User: A lone tryptophan sits in the largely helical site on this target, a KEOPS complex subunit from a Candidatus Bathyarchaeota archaeon.

Target: MIRVKLVLKYRDEWRPGAIYRACLRDAVVEPKSGVKARVIGNKILLLIKGSKSSKVAERLKNILGLIHMVEQAITILETQDCVGYDIFKT

Starting nanobody: QVQLQESGGGLVQPGGSLRLSCAASGSTLSGNLVGWYRQAPGKQREPVAISANERFAVYAEPVKGRFTISRDNAQNKVYLQMNSLKPEDTAVYYCWLYIKRRGEDSWGQGTQVTVSS

A model of the two together, with the target as the first chain:
């Protein structure tokens, strides 16, 4: 049994919450997924398990890809909230 | 209270196209994330496309270049144009809304898409 533990740290608590709801929540309810996730404050704790390193690598690649996809959408959403007018000119 | 209603699912041959629609009520789309997810039999529900605004969206790798999410904020509707459909696209498709101010999300009931000869 191979285990990989990751801690993803963010600058606020809303990013971990949004990421969890968008792409991690189903993993914690599926016992055979080999992916566990938990949000604690501004951090996401990931545990990736598998019997072979190739399986662990595949699962890790997939979950990090989903997290990255959601992070891109979050970045645009925040930019839209700030950029409607140029608030830095004052 | 937020409600999401999907429509437009059905049976289509490989290589065909479908357009899914999602009507939202109880919240606006503007300022929020909206998306389409799918769940194939025996698999976890997974994101397909997520829209951040009327101009920017992200896509899961298997659908990139084939699917397009769009939204009409004035009509409070979200769409998924699915082209070049493959049998592996067979799933129940769900509309998803994340309300940033509340830190809450909502799901539709799902619409079945079946791609088969």

How are mutations to the nanobody judged?

Model: Each design is compared with the reference, the best so far. All structures and shifts in binding are predictions, not measurements. Numbering is sequential along each chain, with no antibody scheme.

User: What about leucine 33 to isoleucine, alanine 52 to glycine and aspartate 105 to tyrosine?

Model: That design comes out far behind in the prediction, with no reliable pose. In the reference, Leu33 and Ala52 flank the target's Ala73, while Asp105 forms salt bridges with target Arg21 and Arg25 that a neutral tyrosine cannot make.

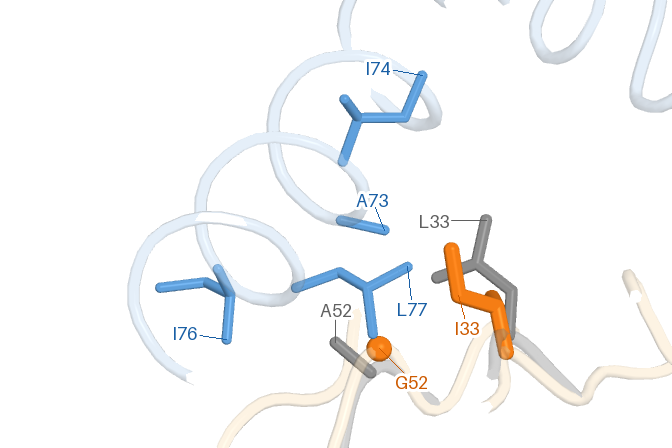
Leucine 33 to isoleucine and alanine 52 to glycine, overlaid on the reference pose (old gray, new orange), with target Ala73, Ile76 and Leu77 in blue. Dashes in these pictures mark polar contacts in a single prediction; some don't hold up in repeat predictions, and the text doesn't count them.

User: Tyrosine 59 to leucine with tyrosine 98 to phenylalanine?

Model: The prediction puts it behind. Position 59 still grazes the target's Met69, and ring 98, minus its hydroxyl, still lies against target Trp14, Ala18 and Arg21. The contacts don't explain the drop.

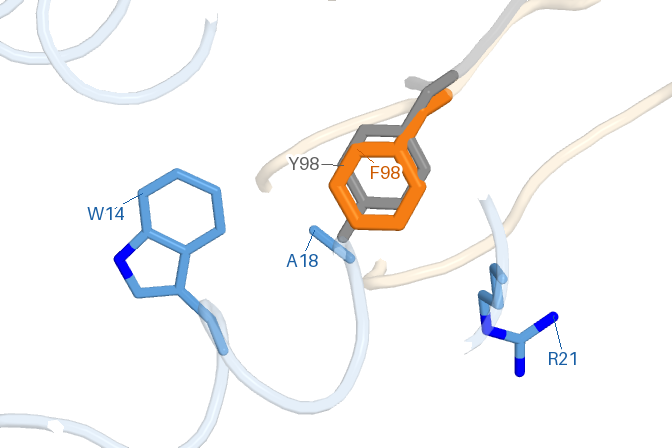
Tyrosine 98 to phenylalanine, with target Trp14, Ala18 and Arg21.

User: And tyrosine 98 to phenylalanine with lysine 100 to arginine?

Model: Far behind, with no dependable placement. Lys100 lays its carbon chain on the target's Trp14 and Leu77 and pairs with its Asp81. Arginine keeps the charge, but its broader tip may fit poorly.

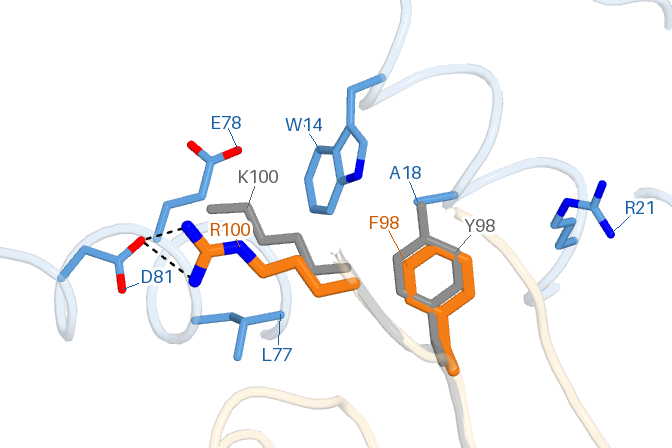
Lysine 100 to arginine and tyrosine 98 to phenylalanine, near target Trp14 and Asp81.

User: Tryptophan 96 to arginine and aspartate 105 to phenylalanine?

Model: This lands far behind, its pose uncertain. Trp96 covers the target's Ala22 in the reference. Adding a positive charge while removing Asp105 probably suits the nearby target arginines badly.

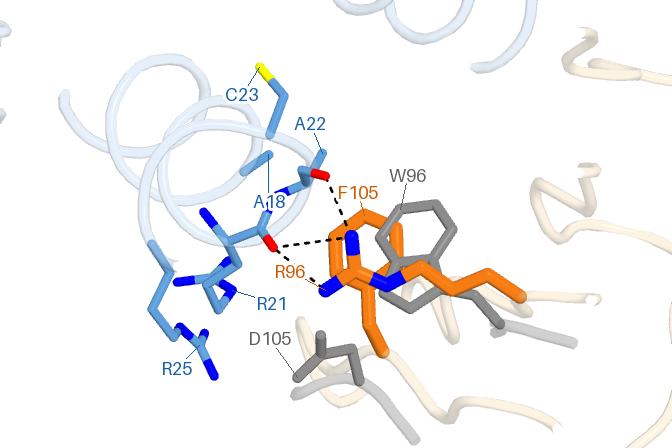
Tryptophan 96 to arginine and aspartate 105 to phenylalanine, beside target Arg21, Ala22 and Arg25.

User: Glycine 31 to proline and lysine 100 to glutamate?

Model: It comes out far behind, without a settled pose. Gly31 only brushes the target's Leu77, though proline could strain the loop. Glutamate would face target Asp81 with a like charge.

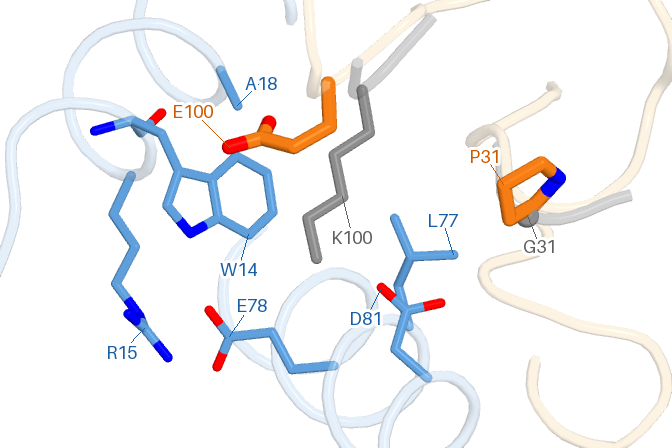
Glycine 31 to proline and lysine 100 to glutamate, overlaid on the reference pose near target Leu77 and Asp81.

User: Valine 58 to phenylalanine and aspartate 105 to glutamate?

Model: Again far behind, and not reliably placed. Val58 fits against the target's Met69 and Gln72, where a ring may be too bulky. The longer glutamate could also misalign the salt bridges.

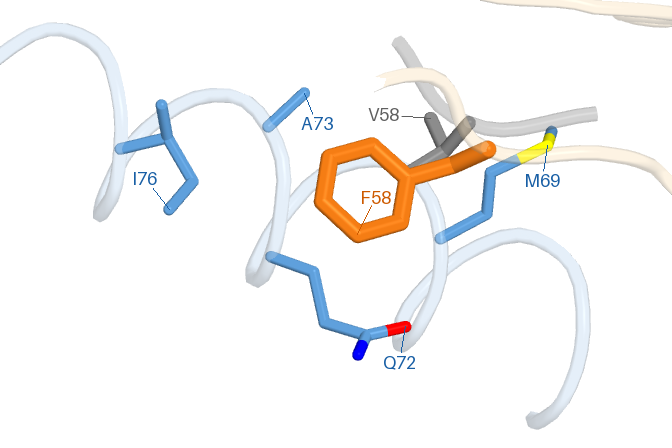
Valine 58 to phenylalanine, with target Met69 and Gln72.

User: Glycine 31 to lysine, tyrosine 59 to methionine and lysine 100 to histidine?

Model: The prediction leaves this far behind, with no clear pose. Positions 31 and 59 have little contact to lose, but a short, mostly neutral histidine is unlikely to keep the bridge to target Asp81.

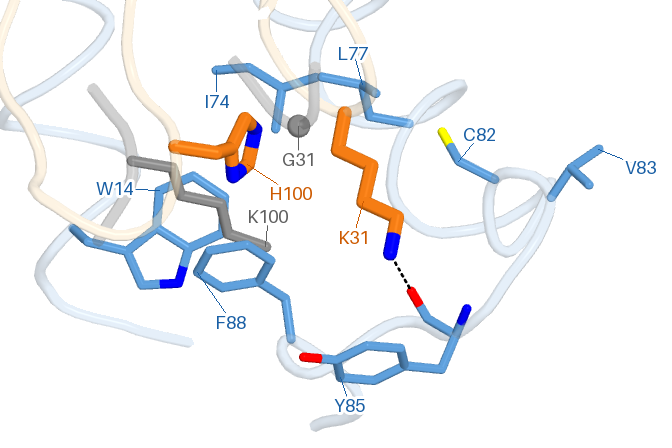
Glycine 31 to lysine and lysine 100 to histidine, near target Trp14 and Leu77.

User: Isoleucine 50 to glutamate and phenylalanine 56 to leucine?

Model: Far behind, with the placement unresolved. Ile50 skims the target's nonpolar Met69, Val70 and Ala73, probably a costly place for a charge. Leucine also removes the ring resting on target Gln72 and Ile76.

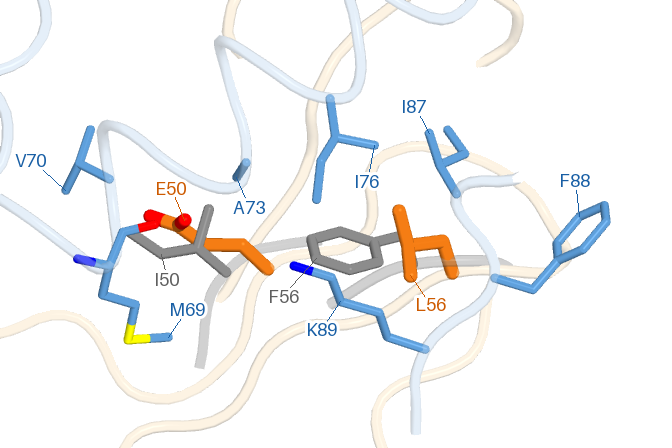
Isoleucine 50 to glutamate and phenylalanine 56 to leucine, with target Met69, Ala73 and Ile76.

User: Asparagine 53 to histidine and tyrosine 98 to phenylalanine?

Model: This comes out ahead in the prediction and becomes the reference. Asn53 hardly reaches the target, whereas His53 packs against its Gln80 and Phe88 and hydrogen-bonds to its Asp86. The nanobody's Arg55 also engages that Phe88. Phe98 keeps the old contacts, so histidine looks the likelier contributor, though it isn't tested alone.

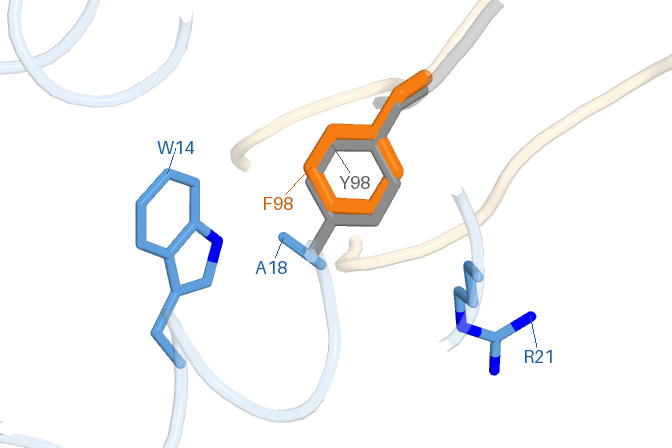
Tyrosine 98 to phenylalanine, beside target Trp14, Ala18 and Arg21.

User: Leucine 33 to isoleucine, glycine 103 to proline and aspartate 105 to tyrosine?

Model: It falls far behind, lacking a credible pose. Tyrosine forfeits the salt bridges, proline may disturb the backbone hydrogen bond from Gly103 to target Arg21, and isoleucine reshapes a packing residue.

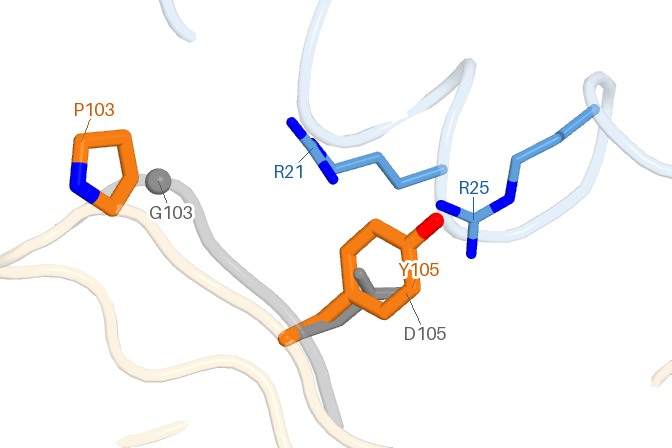
Glycine 103 to proline and aspartate 105 to tyrosine, overlaid on the reference pose by target Arg21 and Arg25.

User: Alanine 52 to serine and glycine 103 to glutamine?

Model: Ahead in the prediction, so both carry forward. Serine stays small, adds a hydrogen bond to the backbone of target Ala73, and shifts its packing from target Ile76 to Leu77. Gln103 trades the backbone bond to target Arg21 for contact with Trp14. Either mutation could be helping.

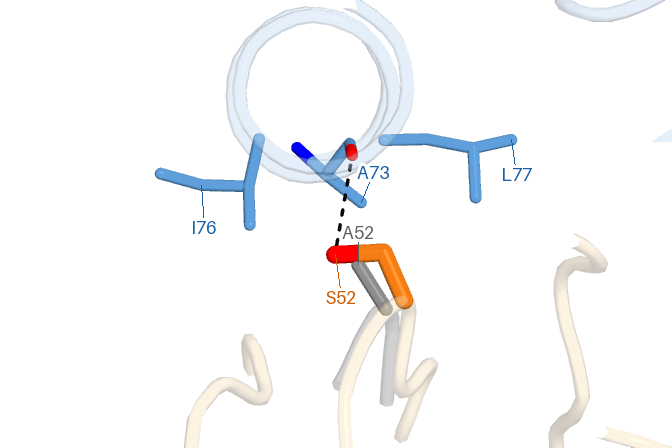
Alanine 52 to serine, with target Ala73, Ile76 and Leu77.

User: Tyrosine 59 to serine and lysine 100 to leucine?

Model: That design ends up far behind. Position 59 remains marginal. Leu100 keeps the packing on target Trp14 and Leu77 but loses the reference's salt bridges to Glu78 and Asp81, suggesting that nonpolar contact alone is insufficient.

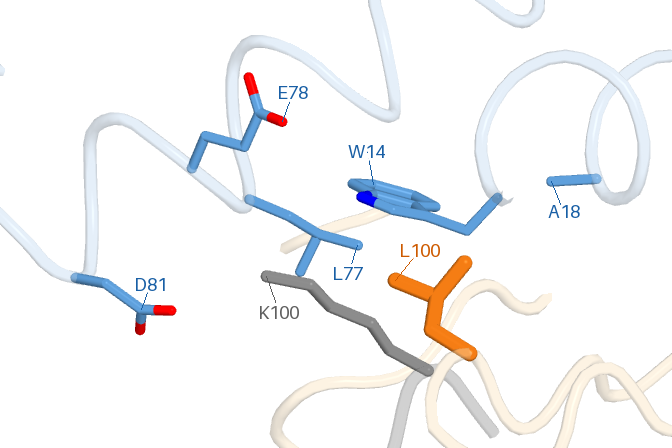
Lysine 100 to leucine, with target Trp14, Leu77, Glu78 and Asp81.

User: Tryptophan 96 to phenylalanine, lysine 100 to isoleucine and aspartate 105 to glutamate?

Model: Far behind, with no trustworthy pose. The ring over target Ala22 shrinks and both salt-bridging residues change, so the cause can't be singled out.

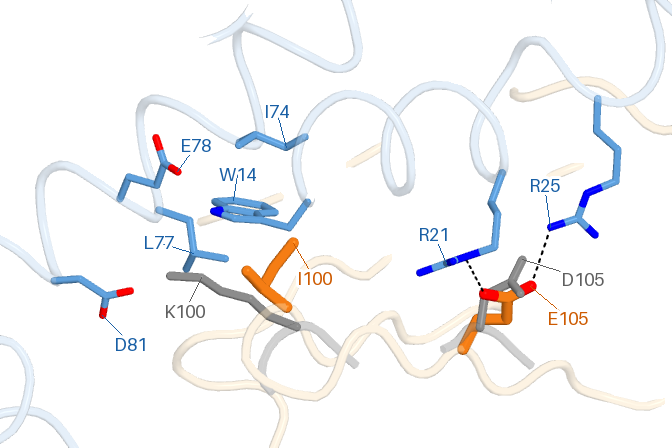
Lysine 100 to isoleucine and aspartate 105 to glutamate, near target Arg21, Arg25 and Asp81.

User: Serine 52 to proline and histidine 53 to asparagine?

Model: It comes out behind. Proline still packs on the target helix but loses the hydrogen bond to its Ala73, while asparagine gives up those to target Gln80 and Asp86. Both losses plausibly matter.

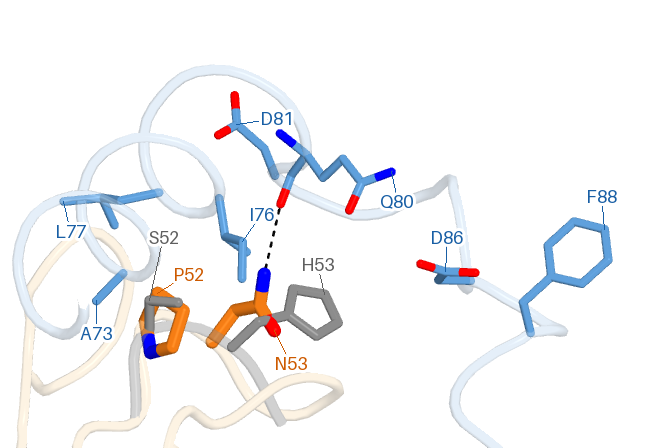
Serine 52 to proline and histidine 53 to asparagine, with target Ala73, Gln80 and Asp86.

User: Arginine 55 to methionine and glutamine 103 to leucine?

Model: The prediction places this behind. Leu103 keeps contact with target Trp14 and regains the backbone bond to Arg21. However, Met55 scarcely reaches target Phe88 and His53 slips off that ring, which may be the greater cost.

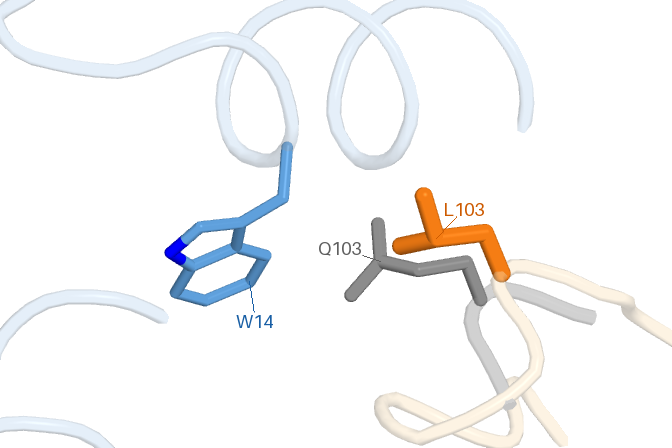
Glutamine 103 to leucine, beside target Trp14.

User: Serine 52 to arginine, phenylalanine 56 to tyrosine and valine 58 to leucine?

Model: Far behind, and no firm pose emerges. All three enlarge side chains already lying against the target's helix from Met69 to Leu77, so crowding is plausible.

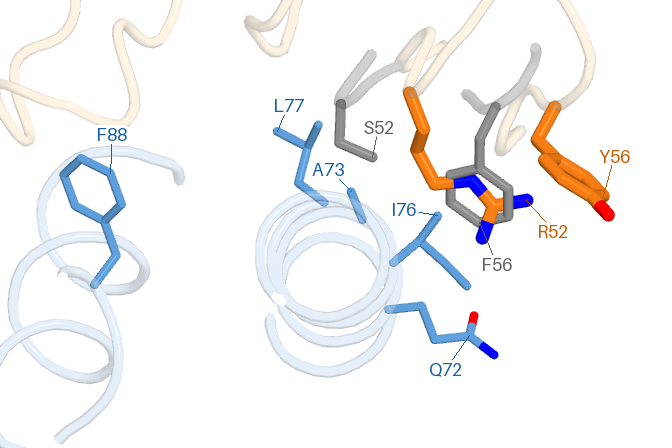
Serine 52 to arginine and phenylalanine 56 to tyrosine, with target Ala73, Ile76 and Phe88.

User: Serine 30 to arginine, alanine 57 to glycine and tyrosine 59 to asparagine?

Model: This design comes out ahead and is the new reference. The contacts don't say why: positions 30 and 57 make no lasting contact before or after, and 59 still just grazes target Met69.

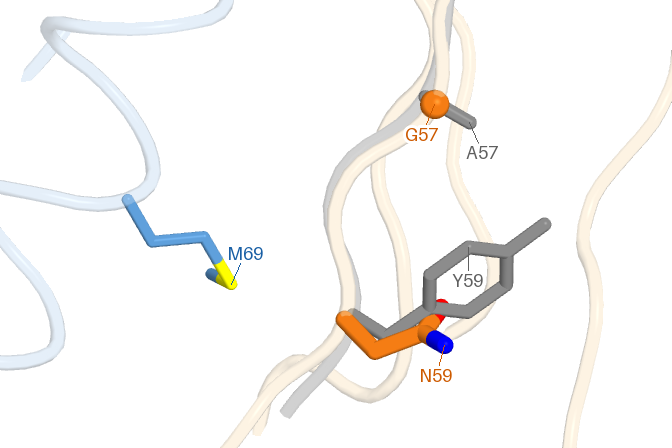
Alanine 57 to glycine and tyrosine 59 to asparagine, with target Met69.

User: Asparagine 32 to phenylalanine and phenylalanine 56 to valine?

Model: It drops far behind in the prediction. Position 32 only brushes target Leu77 either way. Valine keeps the target's Ile76 and Phe88 but no longer spans its Gln72 and Ala73, and Lys100 loses its bridge to target Asp81. The broad ring may help seat the interface.

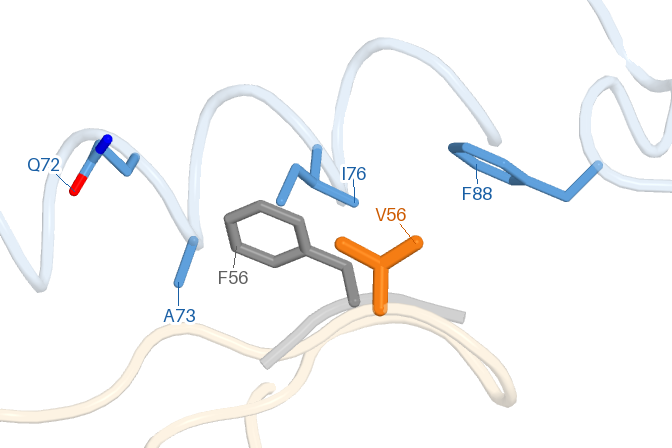
Phenylalanine 56 to valine, with target Gln72, Ala73, Ile76 and Phe88.

User: Which design is best overall?

Model: The current reference, far ahead of the start in the prediction. It carries Arg30, Ser52, His53, Gly57, Asn59, Phe98 and Gln103.

Sequence: QVQLQESGGGLVQPGGSLRLSCAASGSTLRGNLVGWYRQAPGKQREPVAISSHERFGVNAEPVKGRFTISRDNAQNKVYLQMNSLKPEDTAVYYCWLFIKRRQEDSWGQGTQVTVSS

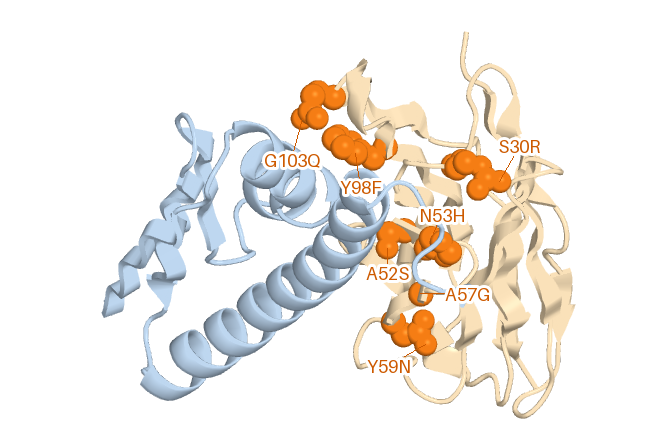
The whole complex, target pale blue and nanobody pale orange, with mutated side chains as orange spheres.

User: What does this target want from a binder?

Model: In CDR3, the predictions favor matched charges: Lys100 for the target's Asp81, and Asp105 for its Arg21 and Arg25. Aromatic rings at 96 and 98 cover target Ala22, Ala18 and Trp14, with Gln103 also meeting that tryptophan.

Along the target's Met69 to Leu77 stretch, they favor nonpolar Leu33 and Val58, a small hydrogen-bond donor at 52 and phenylalanine at 56. His53 and Arg55 extend the interface to the target's loop at Asp86 and Phe88. Framework Tyr37, Arg45 and Pro47 also make contacts but are untested.

Designs fall behind when they replace Lys100 or Asp105, even conservatively, put bulky groups at 52 or 58, shrink 56, or add charge at 50 or 96. Those mutations always come with others, so each warning is an inference.